User: The target is nodulation protein S from Sinorhizobium fredii: MCKSLCRSVHGVSEANLTQVNNYHLLHRELAAEDPWRLDANAFEQERHSQMLRLSLSQGPITNALEVGCAAGAFTEKLAPYCKRLTVIDVVPRAIARTRQRMKESSHINWIVADVRQFSTQQLFDLIVVAEVLYYLEDVAAIRTAVHNLVSMLAPSGHMVFGSAIDANCRRWGHVAGAETVIAMLNETLIEVERLYCRGASVNEDCLLSRFQKSTT

The starting minibinder is: MKKVIVRITKKRDEVSEEELEKLEEFEDELTEALEEAKEEEATDEEVKEVLEELKEKYEEDLPSFEIKVTEIDYEEEED

The predicted pose of the binder on its target:
Amino acid sequence: MCKSLCRSVHGVSEANLTQVNNYHLLHRELAAEDPWRLDANAFEQERHSQMLRLSLSQGPITNALEVGCAAGAFTEKLAPYCKRLTVIDVVPRAIARTRQRMKESSHINWIVADVRQFSTQQLFDLIVVAEVLYYLEDVAAIRTAVHNLVSMLAPSGHMVFGSAIDANCRRWGHVAGAETVIAMLNETLIEVERLYCRGASVNEDCLLSRFQKSTT
Amino acid sequence: MKKVIVRITKKRDEVSEEELEKLEEFEDELTEALEEAKEEEATDEEVKEVLEELKEKYEEDLPSFEIKVTEIDYEEEED
């Protein structure tokens, strides 16, 4: 019997163990100043440029939600185009770091929140969610998050989604990635654009997509 | 292999089921071609040729979609 495995399990229920481990991984990864090198990587800069282009596809942005800000590289690109921007992240350090990076811009609402549980009376004409959902413990949790986000989308709003491909996410120990979430989004929204993005490393392979609400 | 983006943009609100089936066929072949290019360490020219040929194969069957192949050139860092 492995006593180190027993020690790891004794303090956490089986249902909570995956959640705790994912949060610990996020905290450790965010300890570095730019843990995923989002500012310096030419592929990541192009991916952020495409996310911004997708975000601007319907003209001016009145009330946006960004889900997951990490070190704030994309937040910095998006914020000037939004009259109002709400930024959520489950990791307090991500919010604090991004807020500092943005010099506490007055049109941005910073919230430490879990995407599954975040609730507001607002509706958003843009929701951006990228590189977030595969941290959730199972497909049901991902579906809960997707439904919650769709429920906050304004009638004429659109969603920009991005993620590493399923194969990469599974290799990293996550349950699912881009193809799985895009299939879920297609159950309730209309996909209007998809980008197959391939970098020099297989680890950079991802999909970006844009969805609109169904008119019917 | 150079960095590549294949963009598929819907140009029309309504698309027939037949055309959507063709889109799925294109996306399946696209995914396979991209995976094969990585596994075989295809040259940049080989990847570009395969993707443009695939685009040409499907363009007449997919009038409701714009398909664009973009290579992302590696930019040299200025010292």

Where do they meet?

Expert: The binder's first strand pairs with target strand residues V192 to R198, while its first helix lies over target R194, Y196 and R198 and reaches D205. All structures and outcomes here are computed predictions, unverified by measurement. Each trial makes replacements in the incumbent, the best binder so far, and only improvements carry forward.

User: Do M1L, K3I, V4A and V6M make it bind better?

Expert: No, predicted binding is far worse. Binder K3 originally rests on target F43, while V4 and V6 pair with the target strand. The variant cannot be placed reliably, so contacts cannot identify the cause.

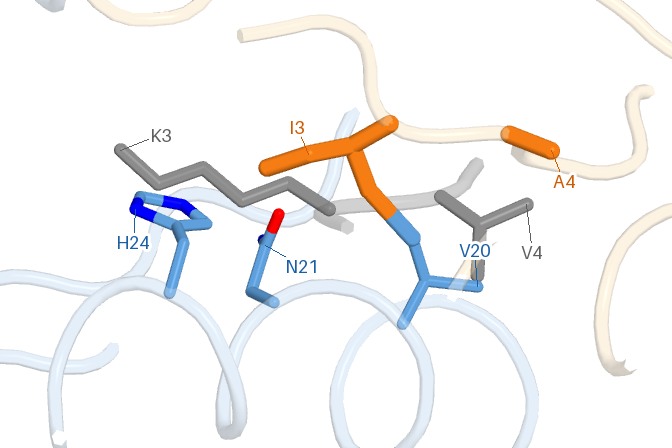
K3I and V4A, with the old binder overlaid on the new pose, showing old side chains in gray, new in orange, and target V20, N21 and H24 in blue. These views use one predicted model apiece and draw its polar contacts as dashes; a bond that most other predictions lack is treated as absent in the text.

User: Is binding preserved with V4E, I5M, R7V and K10L?

Expert: No, it is predicted to fall sharply. All four alter the pairing strand, including I5, which lies against target L195 and C197. No dependable pose emerges to explain the loss.

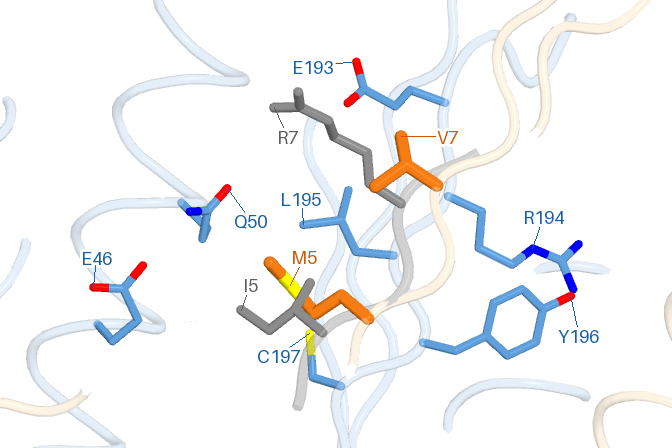
I5M and R7V with target E46, Q50, E193 and L195.

User: What would you expect from V4I, K10R, L34M and K38R?

Expert: Probably stronger binding, making this the incumbent. Binder R10 adds contact with target I190, and M34 with target Y196. R38 keeps the salt bridge to target D205 and also lies against target R198, S201 and V202. Broader packing may help, though no replacement is isolated.

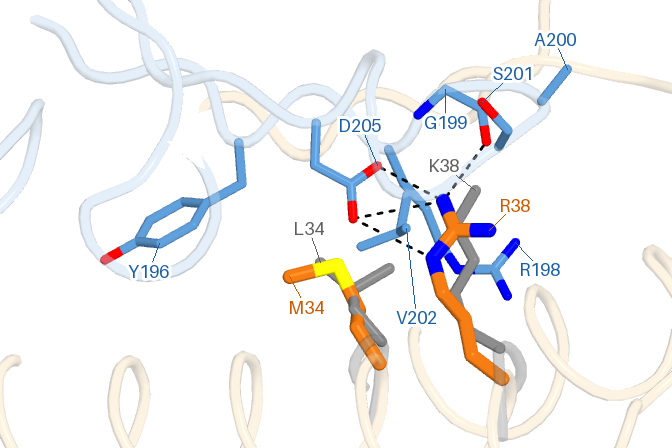
K38R and L34M with target Y196, R198, V202 and D205.

User: If we swap in D79N, does the binder hold on differently?

Expert: Not really, as modelled. The previously unengaged last residue gains a hydrogen bond to target R37, without evident benefit.

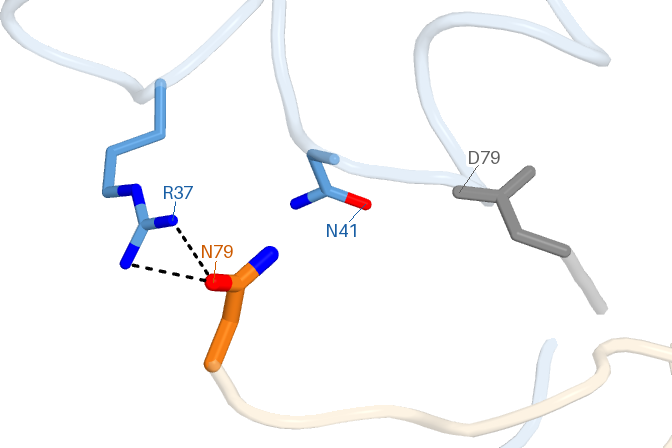
D79N with target R37 and N41, the old binder overlaid on the new pose.

User: Would skipping K3M, I8V, T9I and T31L mean missing a better binder?

Expert: Yes, a slightly better one by prediction, and it becomes the incumbent. M3 trades a hydrogen bond to target A42 for contact with target E46 and C197. I9 meets target E193, and L31 covers target E179 and Y196. Together, these nonpolar side chains may bury more surface.

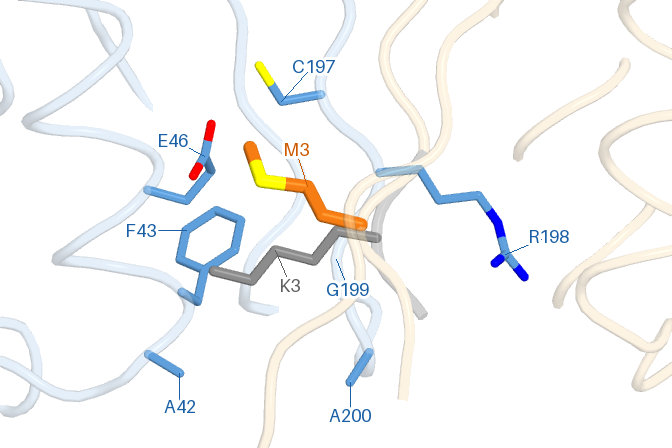
K3M with target A42, F43, E46 and C197.

User: Do M1L, V47W, Y74F and E77Q improve binding?

Expert: No, predicted binding stays about level. Each keeps its partners; even the bulky W47 simply rests on target R198, as valine does.

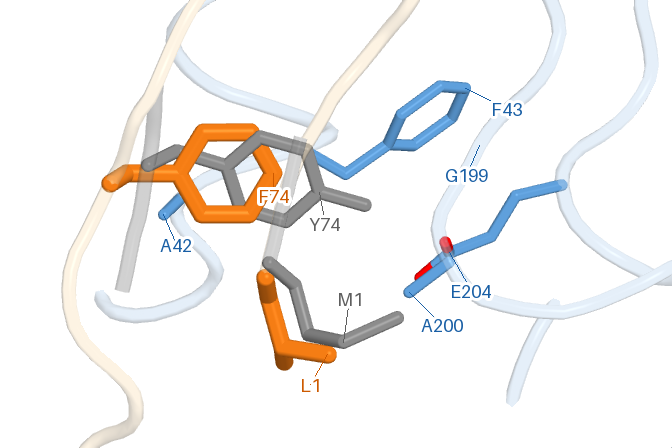
Y74F and M1L with target A42, F43 and A200.

User: Does binding survive R7L, E27L, R38E and I72V?

Expert: It is greatly reduced in the prediction. The original salt bridges to target E193, R194 and D205 disappear, and a new one from E38 to target R198 apparently cannot compensate. An acid near target D205 is a plausible culprit, though not isolated.

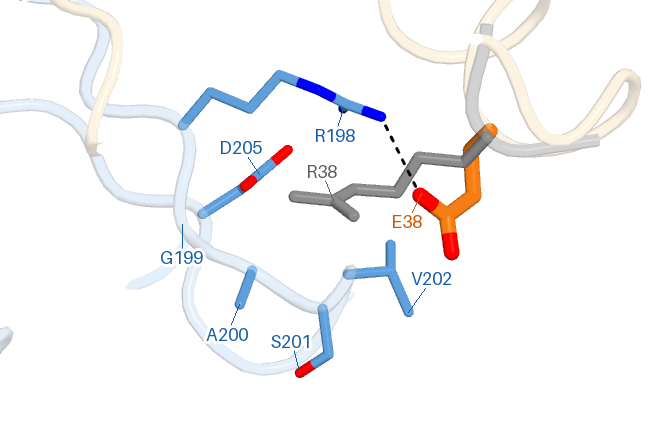
R38E with target R198, V202 and D205.

User: What should I4E, I9T, E27L and I72V do to binding?

Expert: Probably nothing, by prediction. E4 keeps the backbone hydrogen bond to target R198, and L27 replaces the salt bridge to target R194 with packing. Tolerance of E27L and I72V here points toward R7L or R38E in the previous trial.

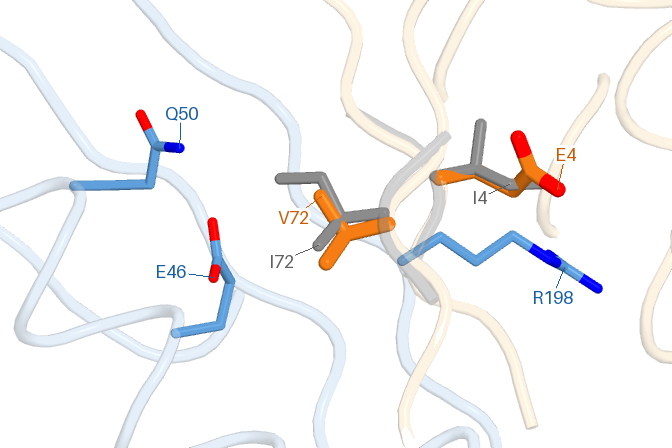
I4E and I72V with target E46, Q50 and R198.

User: With I5G, V8Y, I72K and E77I, is the hold any different?

Expert: Not really; the computed hold is similar. G5 gives up packing against target Q50, L195 and C197, but Y8 adds a hydrogen bond to target R194 and K72 a salt bridge to target E46. Gains and losses may cancel.

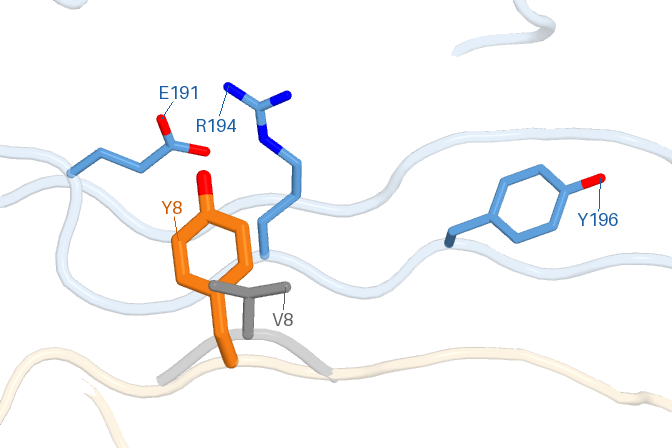
V8Y with target E191, R194 and Y196.

User: Would I miss a better binder by dropping A37L?

Expert: No, expected binding is about the same. The leucine only grazes target R198, adding little over the unengaged alanine.

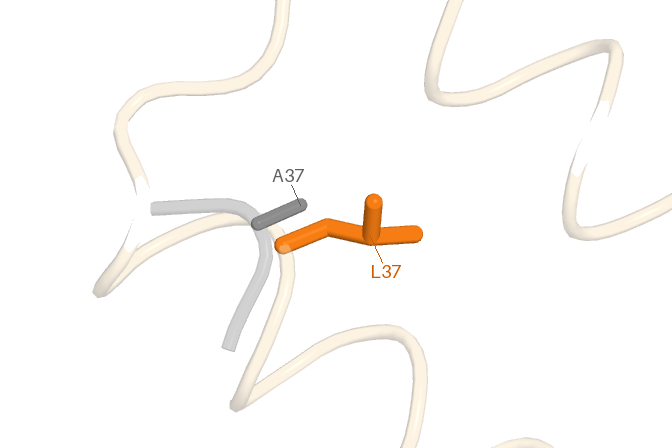
A37L, with no target residue near enough to draw.

User: Do V8I, E60D, S64G and D79N strengthen binding?

Expert: No, modelled binding hardly moves. Like valine, I8 pairs with target R194 and touches target Y196. The other positions make no lasting target contact.

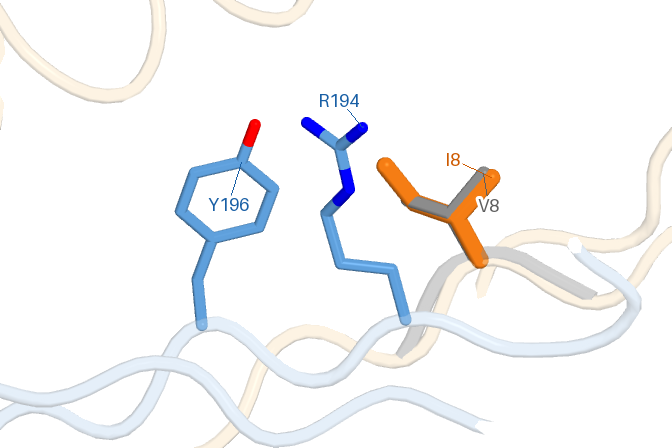
V8I with target R194 and Y196.

User: Is binding preserved with I4G, V6L, E77W and D79F?

Expert: No, it is predicted to weaken. Strand pairing persists and L6 gains packing on target Y196, but binder M34 loses that ring and binder Y74 leaves target F43. Glycine may also loosen the strand, though the causes cannot be separated.

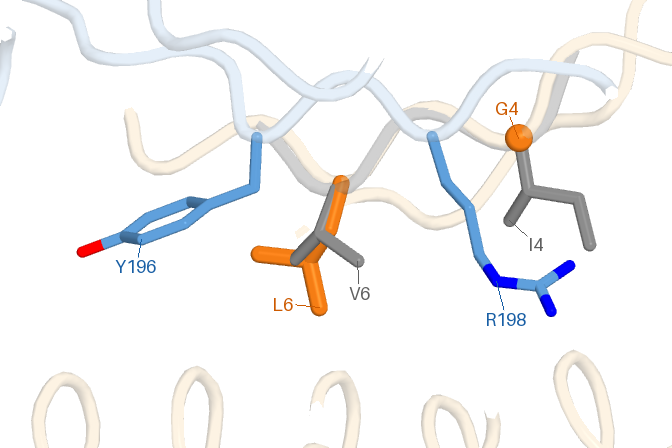
V6L and I4G with target Y196 and R198.

User: What do you expect of I4D, V8E, Y74I and E77T?

Expert: Probably much weaker binding, with no trustworthy pose predicted. Aspartate generally suits strands poorly, and E8 puts charge where valine touches target Y196, but these explanations are conjecture.

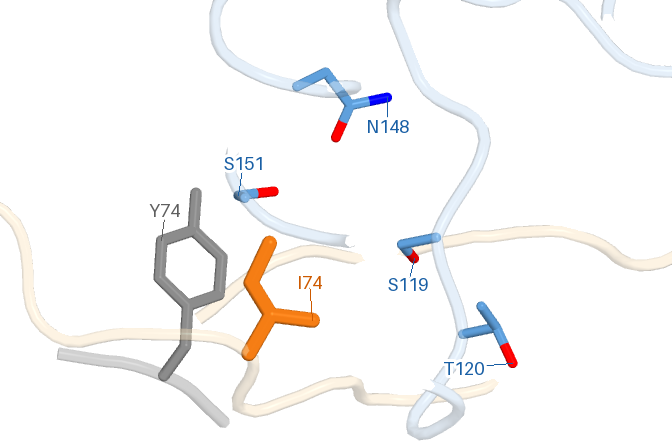
Y74I with target S119, T120, N148 and S151, the old binder overlaid on the new pose.

User: If we swap in E27Y, does the hold change?

Expert: Yes, it is predicted to hold slightly better, giving a new incumbent. Glutamate's salt bridge to target R194 and hydrogen bond to target Y196 give way to tyrosine lying against that arginine. Aromatic rings pair well with arginine's flat, charged group, which may explain the gain.

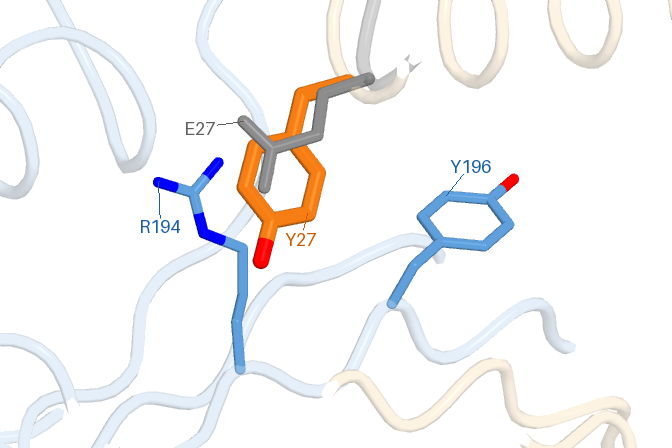
E27Y with target R194 and Y196.

User: Would leaving out E14G, A37L, D73E and E76D cost me a better binder?

Expert: No, predicted binding is much the same. Binder position 37 still only brushes target R198, and the others have no stable partner on the target.

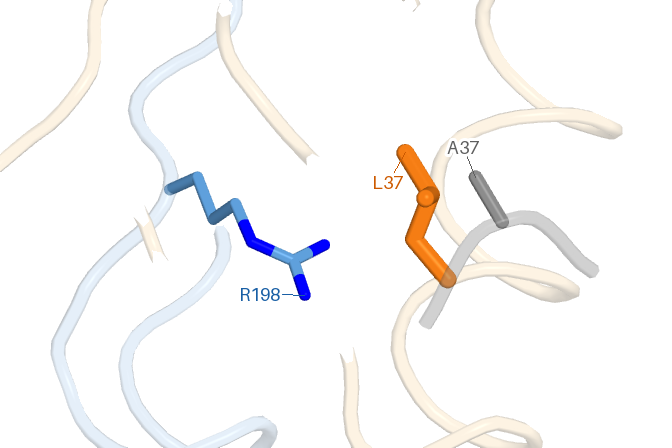
A37L with target R198.

User: Do S16P, Y27F, A37L and S64G make it bind better?

Expert: No, computed binding stays similar. F27 rests on target R194 as tyrosine does, suggesting the hydroxyl is dispensable. The rest make little or no contact.

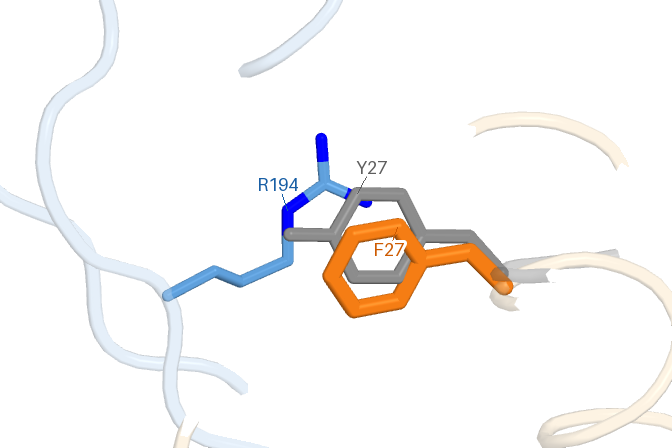
Y27F with target R194.

User: Is binding retained with I4V, L20I, Y27R and R38E?

Expert: No, the predicted loss is large. E38 loses the salt bridge to target D205 and hydrogen bonds to the backbone of target G199, A200 and S201. R27 bridges to target E191 but brings positive charge beside target R194. Either may hurt, although R38E now features in two large losses.

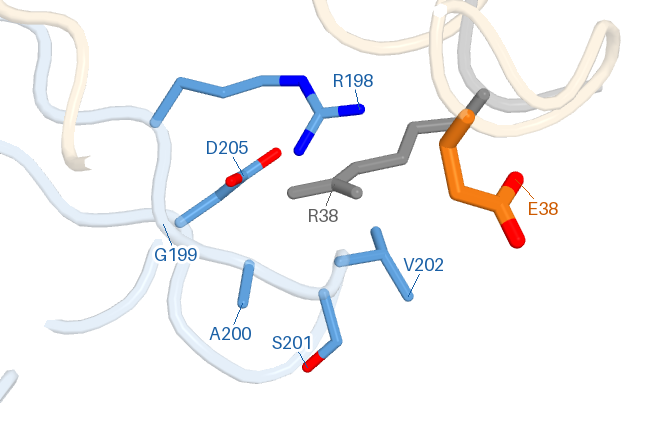
R38E with target G199, A200, S201 and D205.

User: What would R38K do to binding, if anything?

Expert: Probably nothing, as modelled. Lysine gives up those hydrogen bonds but keeps the salt bridge to target D205, suggesting that positive charge matters more.

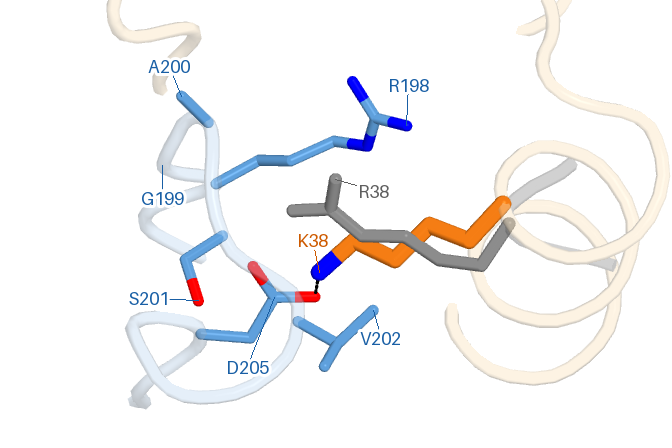
R38K with target R198, V202 and D205.

User: Which design is best overall?

Expert: The incumbent from the E27Y trial is predicted to bind far better than the start. It carries K3M, V4I, I8V, T9I, K10R, E27Y, T31L, L34M and K38R.

Its sequence is: MKMIIVRVIRKRDEVSEEELEKLEEFYDELLEAMEEAREEEATDEEVKEVLEELKEKYEEDLPSFEIKVTEIDYEEEED

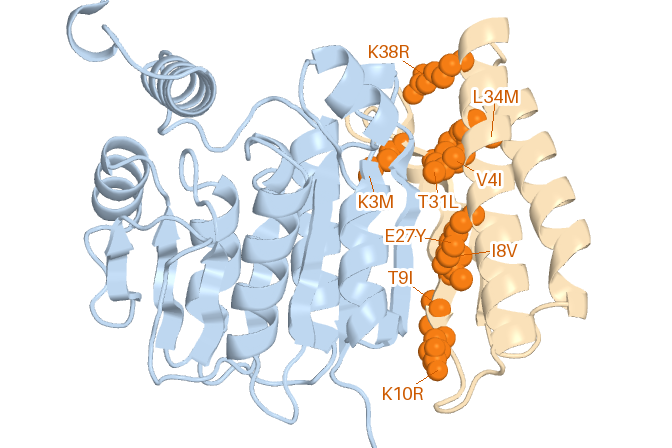
The final complex, with the target pale blue, the binder pale orange and side chains that differ from the start as orange spheres.

User: What does this target want from a binder?

Expert: The predictions favor a strand whose positions 4, 6, 8 and 10 make backbone hydrogen bonds to target R198, Y196, R194 and V192, respectively. Isoleucine or valine suits the first three, and arginine the last. Around that strand they favor nonpolar packing, supported only by grouped replacements: binder M3 against target F43 and C197, I9 against target E193, and L31 and M34 over target Y196.

On the helix, they favor tyrosine or phenylalanine at binder position 27 against target R194, and arginine or lysine at 38 beside target D205. They argue against an acid at 38 and for caution in changing several strand residues at once, while extra contacts from the binder's tail bring no evident gain.